Target, a phage tail assembly chaperone from Roseovarius: MTSFRFNPRPTTWVTVRLNVPAEDGPQVQTFRAKFLILPQEERNRLGTLDGKAGLEQVWLDWQEIADVDGKPIPYSDALRAELLEFDYVLLGVADAYARAMMGIEAKN

Starting binder, a nanobody numbered sequentially along its chain: QVQLQESGGGLVQAGGSLRLSCAVSGIKEIPEFLYWYRQAPGKQRELVAIIPTKDFTVYADSAKGRFTISRDNTKNTVYLQMDNLKPEDTAVYYCNALANRTEYWGQGTQVTVSS

Co-folded model of the target and the binder:
């Protein structure tokens, strides 16, 4: 058994689902994202930022993003910013973040 | 319990506008995360817009610039204003909310855009 260890900046890994545009219509693709878990008041403050800026405060890392040849692409702040310029990425990451925050509230 | 009820759908000519409403009942506060989805015949349900909190809104590429999601907390209602409608916008539109560890869905409202 482990005593409760309070981490004021907890994180969680979740699956992000993207509807990736393709010639034959949208295709679902996934990756793993690491999100900062925030209390309600801090989430309200993020809501005063635009969507990209808000997500950049909470999307900290990823796994399972690969280039066209299947080679893993490591996390970087610069590539995160580039990815969030695509609306289908912004939408999928925002959705994954929302679900992650609701899951944290429900764990009790 | 918690219920979502969409309204405002109908038949409209291409280029026209519709305003959809989603009334939320069975809870005292509007859920933090609210969504609009749509599903065209024979296609998978697709996410159209998210409003996670006050001013933070995110739209699918097909909706950006034409659709606007908003909320009125005094009426516990979420809106989707749809402008410059196209035949490919024809679908059943659903509102969806995340609250109390679960998802809640409305029954949907039909939007039909004729060419």
């Amino acid at each position: 058994m482990t005593s409760f260890r309070f981490n004021p900046r907890p994180t969680t890994w979740v699956t992000v689902r993207l509807n990736v545009p393709a010639e034959d219509g949208p295709q679902v693709q996934t990756f793993r994202a690491k999100f900062l878990i925030l209390p309600q008041e801090e989430r309200n403050r993020l809501g005063t930022l635009d969507g990209k800026a808000g997500l950049e405060q909470v999307w900290l890392d990823w796994q399972e993003i690969a280039d066209v040849d299947g080679k893993p692409i490591p996390y970087s702040d610069a590539l995160r910013a580039e990815l969030l310029e695509f609306d289908y990425v912004l939408l999928g990451v925002a959705d994954a973040y929302a679900r992650a925050m609701m899951g944290i509230e429900a764990k009790n | 319990q918690v219920q979502l009820q969409e309204s405002g759908g109908g038949l409209v000519q291409a280029g026209g506008s519709l305003r959809l409403s989603c009334a939320v009942s069975g809870i005292k506060e509007i859920p933090e995360f609210l969504y609009w989805y749509r599903q065209a015949p024979g296609k998978q349900r697709e996410l159209v817009a998210i409003i996670p909190t006050k001013d933070f809104t995110v739209y699918a590429d097909s909706a950006k610039g034409r659709f606007t999601i908003s909320r009125d907390n005094t009426k516990n209602t979420v809106y989707l204003q749809m402008d410059n409608l196209k035949p490919e916008d024809t679908a059943v539109y659903y509102c969806n909310a995340l609250a109390n560890r679960t998802e809640y869905w409305g029954q949907g409202t039909q939007v039909t855009v004729s060419s």

The site was mostly helical. One stretch of the target ran from Q40 to L55, through a short loop. The other, from D87 to A106, mixed nonpolar L90, L91, A94, A98, M101 and M102 with charged D87, D95 and R99. The starting binder met it with all three CDRs and part of its framework. All structures and changes in binding described here were computed, not measured.

Carrying I50L+Y59A+E103N, the binder of the first step was predicted to bind far more weakly than the starting design, which remained the incumbent. Binder I50 had packed against target L91, A94 and D95, and binder E103 had formed a salt bridge with target R99, which neutral asparagine cannot do. Binder Y59 was peripheral. With no reliable pose for the variant, the loss could not be apportioned.

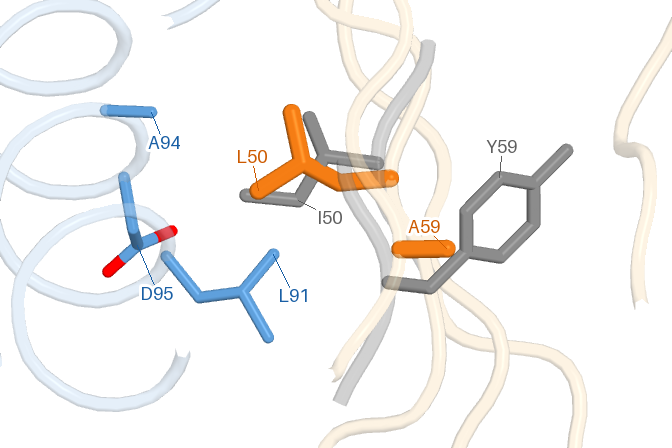
I50L and Y59A near target L91, A94 and D95, with old side chains in gray, new ones in orange and target residues in blue. Dashes in these pictures mark polar contacts in a single prediction; only those that persist from model to model count as bonds in the text.

Were the binder to take on D55Y, the modelled result would be a loss of binding. In CDR2, D55 had only grazed target G47. A bulky ring may have been hard to accommodate there, but the variant's placement was too uncertain to tell.

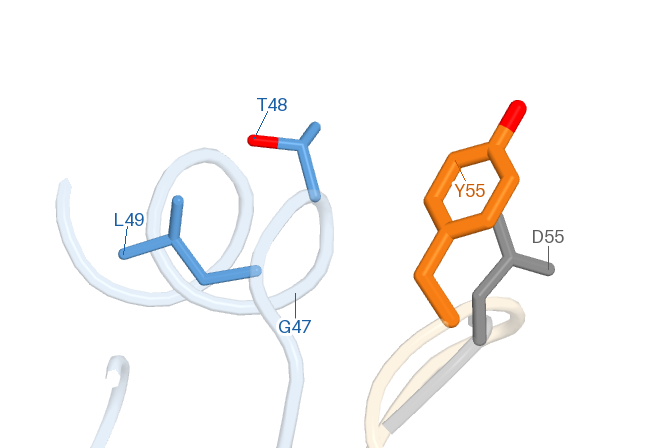
D55Y beside target G47, T48 and L49.

With V58L+L98Y+R101Q, binding was expected to fall sharply. Binder V58 had rested on target L90 and L91, and binder L98 on target A98, R99 and M102, while binder R101 had no stable partner. Enlarging two already packed side chains may have crowded the interface, though no dependable structure emerged to show it.

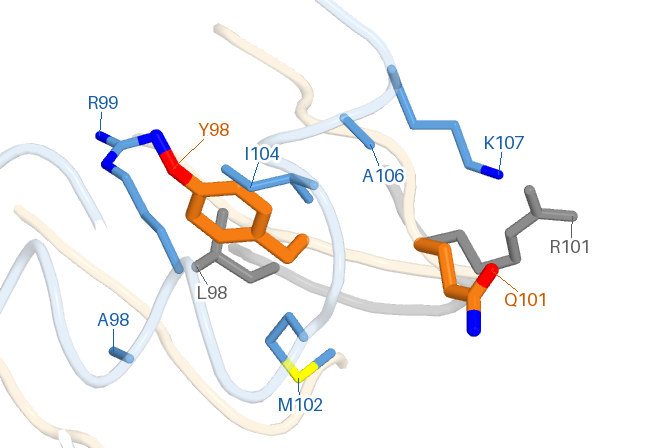
L98Y and R101Q near target A98, R99, M102 and I104.

The binder with Y35E was a far stronger predicted hit and became the incumbent. In CDR1, Y35 had packed on target D95 and hydrogen-bonded to it. The glutamate instead formed a salt bridge with target R99. That pairing apparently outweighed both the like charge of nearby target D95 and the loss of binder I50's packing on that residue.

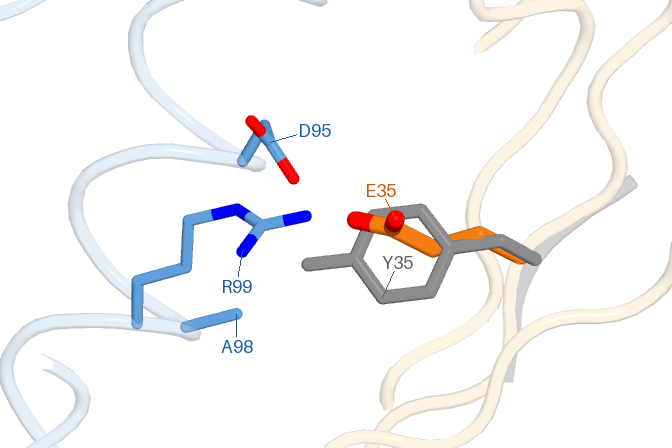
Y35E beside target D95, A98 and R99.

Predicted affinity for F33Y+F56Y+R101G was severely compromised. Binder Y33 kept target A98 but lost M102, and binder Y56 kept target G51 but lost G47. Binder G101 no longer made the arginine's backbone hydrogen bond to target M102, and binder E32 lost its salt bridge with target R43. A new hydrogen bond from binder N96 to target R99 evidently did not compensate.

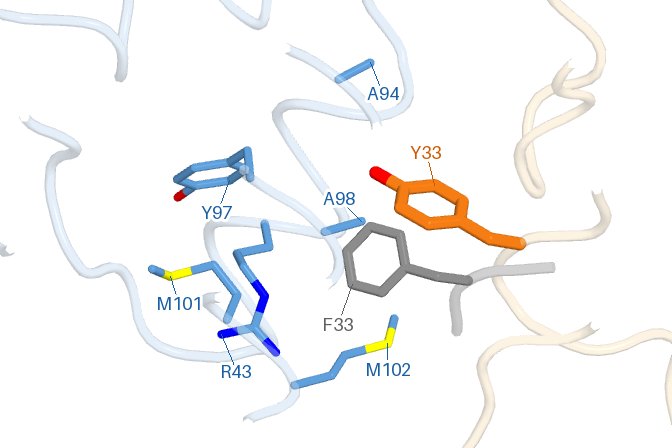
F33Y near target A98, M101 and M102.

Carrying F33Y+E35Y+K54Q, the binder formed a stronger modelled interaction and became the new incumbent. This time binder Y33 held both target A98 and M102. Restoring binder Y35 traded the salt bridge for the original contacts with target D95, and position 54 had no stable contact before or after. Binder I50 gained packing on target L91 and D95, and binder V58 on target A94. Closer nonpolar packing may explain the gain, but no single replacement could be credited.

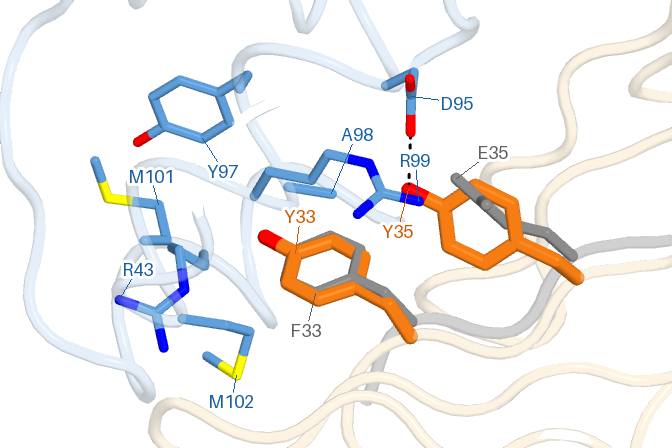
F33Y and E35Y facing target D95, A98, R99 and M102.

Adopting E32P+Y33F+L98T would, by the prediction, bring a large loss of binding. Binder E32 had paired with target R43, and binder Y33 and L98 had both covered target A98 and M102. Proline removed the charge and threonine offered less nonpolar surface. Either could have mattered, but the variant could not be placed with confidence.

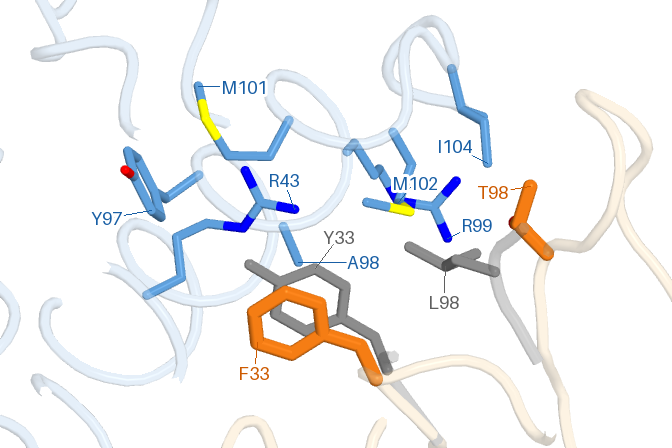
Y33F and L98T, laid onto the earlier design's pose, near target A98, R99 and M102.

In the Y33H+T53S+F56Y step, binding was expected to drop far below the incumbent's. Histidine put a smaller, more polar ring where binder Y33 had met target A98 and M102. Binder F56 had lain against target G47 and G51, and binder T53 had just brushed target N44. No trustworthy pose was available to separate the effects.

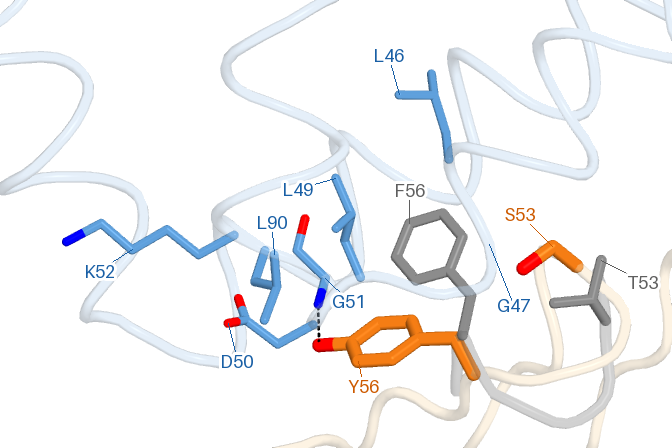
F56Y and T53S near target L46, G47, D50 and G51.

The binder with T53G alone was a much weaker predicted hit. It gave up only a marginal contact with target N44, too little to explain the result. Glycine may have loosened CDR2, since it allows the backbone many more conformations.

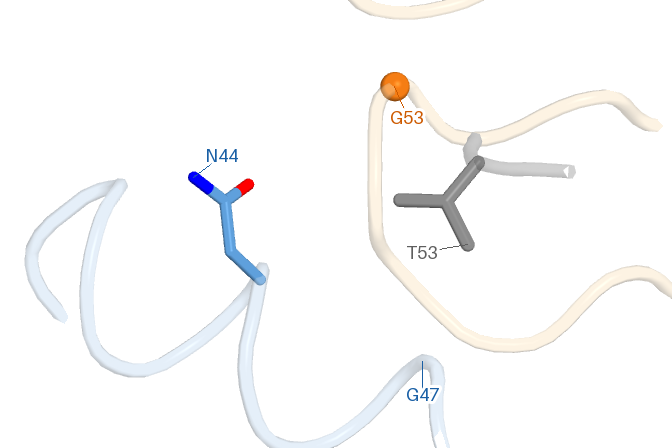
T53G near target N44 and G47.

For Y33R+I50T+E103N, computed affinity was heavily reduced, and the pose was uncertain. Arginine brought a charge to the position facing target A98 and M102, and threonine a hydroxyl to the one facing target L91 and A94. Asparagine removed binder E103's salt bridges with target R99 and K107. Each was a plausible liability.

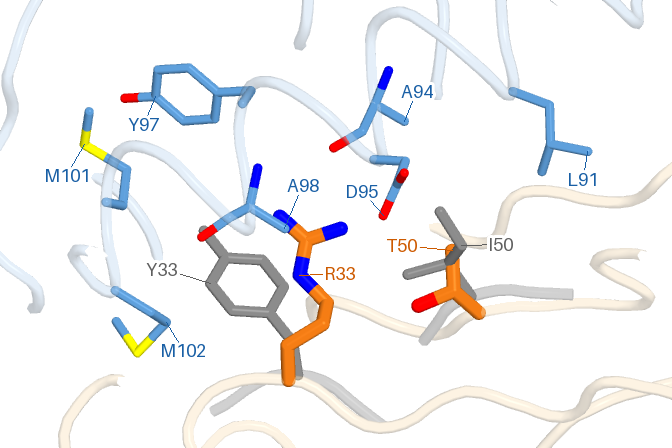
Y33R and I50T, laid onto the earlier design's pose, near target L91, A94, A98 and M102.

Carrying only R101G, the binder made a far weaker predicted interaction than the incumbent. In CDR3, R101 had formed a backbone-to-backbone hydrogen bond with target M102, whereas the glycine merely skimmed target I104. Glycine can make the same bond, so the arginine probably helped hold the loop in position. This replacement may also have contributed to the earlier F33Y+F56Y+R101G result.

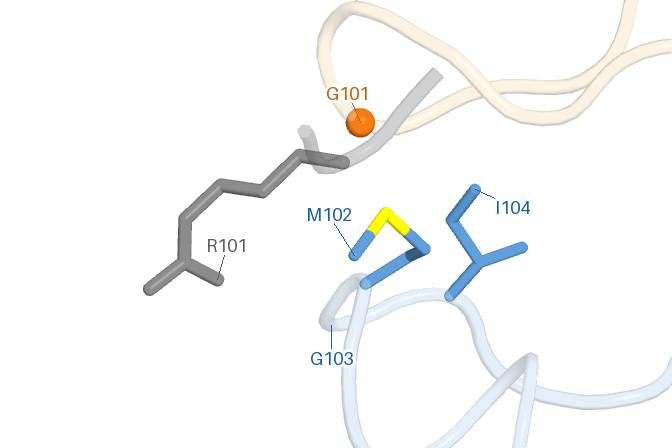
R101G beside target M102, G103 and I104.

Were the binder given I50P+F56W+V58Q, the expected result would be a steep loss of binding. Binder I50 and V58 had together covered target L90, L91 and A94, and binder F56 had packed on target G47 and G51. Proline could distort the strand, glutamine is poorly suited to a nonpolar patch, and tryptophan needs more room. Without a credible pose, these remained conjectures.

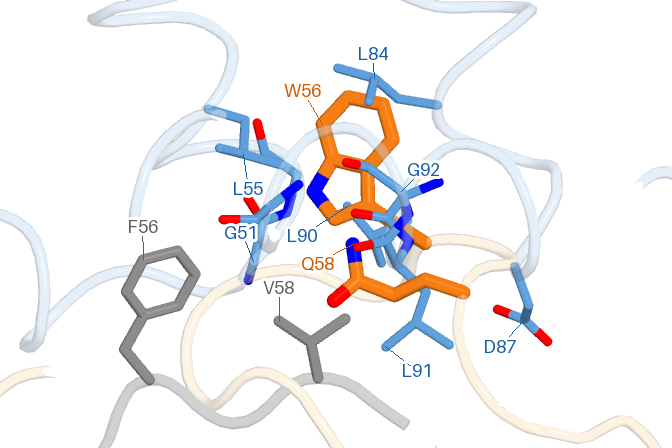
F56W and V58Q, laid onto the earlier design's pose, near target G51, L90, L91 and A94.

With Y35F+Y59T+A99L, binding was predicted to decrease greatly. Phenylalanine lacks the hydroxyl through which binder Y35 had bonded to target D95. Binder Y59 and A99 had touched the target only lightly, so that bond was the most obvious casualty, though the step did not isolate it and gave no reliable structure.

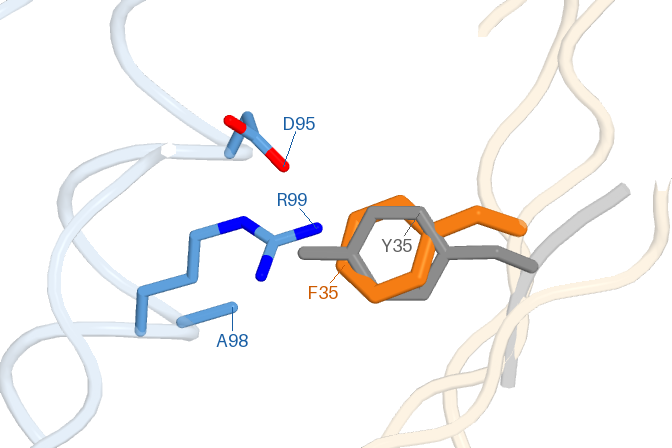
Y35F beside target D95, A98 and R99.

The binder with L98Q was a far weaker hit in the model, with no well-defined pose. In CDR3, L98 had packed against target A98, R99, M102 and I104. Glutamine is similar in size but polar, which suggested that this position depended on nonpolar contact.

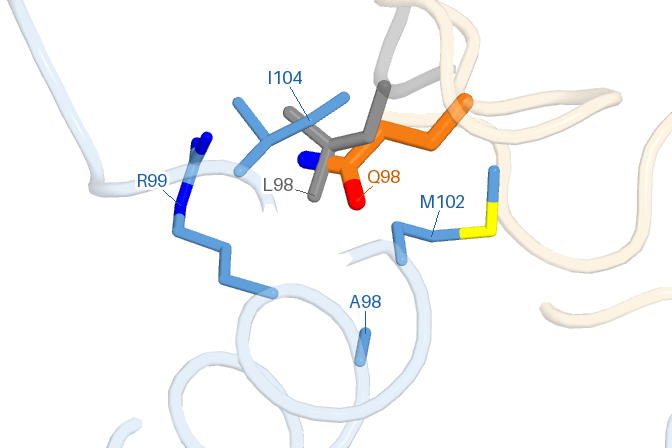
L98Q among target A98, R99, M102 and I104.

Predicted affinity for P52I+T53G+F56Y was improved, and this variant became the incumbent. Binder I52 packed on target A98, where proline had made no lasting contact, while binder G53 stayed marginal. Binder Y56 extended the ring's packing from target G47 and G51 to L46 and G54, and hydrogen-bonded to the backbone of target G51 and L55. Glycines leave a helix backbone exposed, which may suit a flat ring with a hydroxyl.

Elsewhere, binder Y33 gained target M101, binder D55 settled on target G47, and binder D61 made a backbone hydrogen bond to target D87. Binder I50 and V58 left target L91, and binder K64 no longer packed on target D87. T53G had lost alone and F56Y in two other combinations, so the gain may have depended on CDR2 being reshaped as a whole.

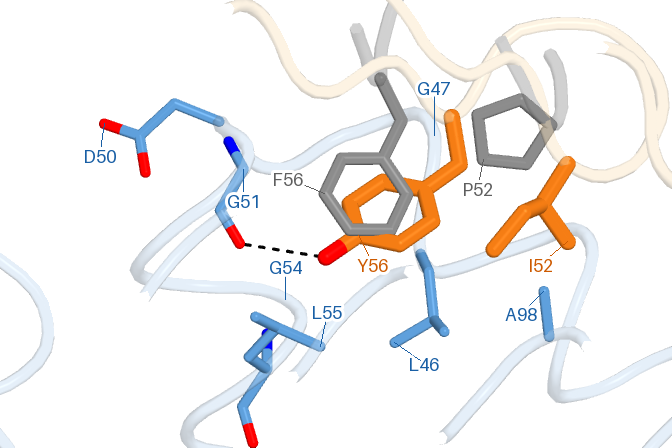
F56Y and P52I with target L46, G47, G51, G54, L55 and A98.

Carrying E32R+Y35R+Y59R, the binder was modelled as binding far more weakly than the incumbent. Reversing the charge at binder position 32 would turn the salt bridge with target R43 into repulsion. Binder R35 might have paired with target D95, as the tyrosine had, but would also lie near target R99. Binder Y59 had been peripheral. The pose was too doubtful to confirm any of this.

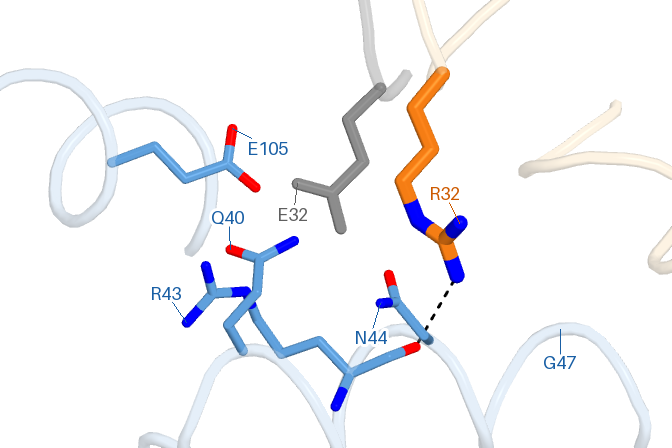
E32R near target Q40, R43 and E105.

Taking on Y33V+Y35I+D55S would bring a large predicted loss of binding. Binder V33 kept target A98 and M102 but lost the tyrosine's packing on target M101 and E105 and its hydrogen bond to the latter. Binder I35 hardly reached target D95, and binder S55 only grazed target G47. Binder L47 and I50 also lost packing, despite gains by binder E32 and I52. The shorter side chains seemed unable to span the interface.

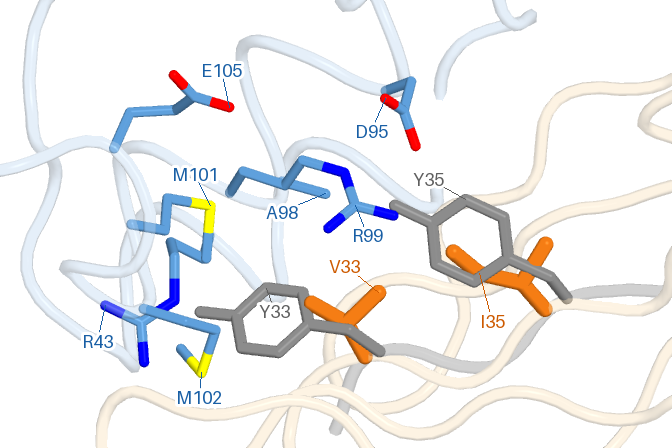
Y33V and Y35I facing target D95, A98, M101, M102 and E105.

The best design overall came from the P52I+T53G+F56Y step and differed from the start by F33Y+P52I+T53G+K54Q+F56Y. It was predicted to bind far better than the start, with a confidently modelled interface.

Final binder: QVQLQESGGGLVQAGGSLRLSCAVSGIKEIPEYLYWYRQAPGKQRELVAIIIGQDYTVYADSAKGRFTISRDNTKNTVYLQMDNLKPEDTAVYYCNALANRTEYWGQGTQVTVSS

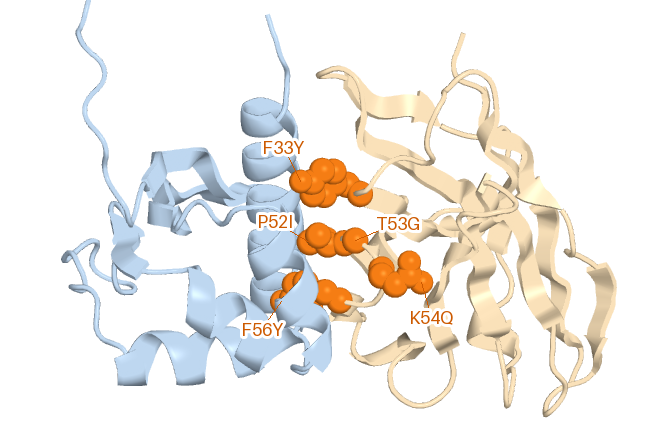
The whole final complex, with the target in pale blue, the binder in pale orange and side chains that differ from the start as orange spheres.

The predictions favored nonpolar cover along the target helix from L90 to M102, supplied by binder L47, I50, I52, V58 and L98 and the ring of Y33. Of these, leucine at 98 had the most direct support. Tyrosine at binder 56 suited the glycine-rich target surface from G47 to G54, but only alongside I52 and G53. Around this core, the favored designs kept acidic binder residues at 32 and 103, opposite target R43 and R99. Binder position 35 did best with a hydrogen-bonding or acidic group, either tyrosine for target D95 or glutamate for target R99.

The predictions disfavored glutamine at binder 98, tyrosine at 55, and glycine at 101 or, on its own, at 53. Less certainly, because the replacements came in groups, they argued against polar side chains at binder 50 and 58, non-aromatic ones at 33, and removal of the charge at 32 or 103.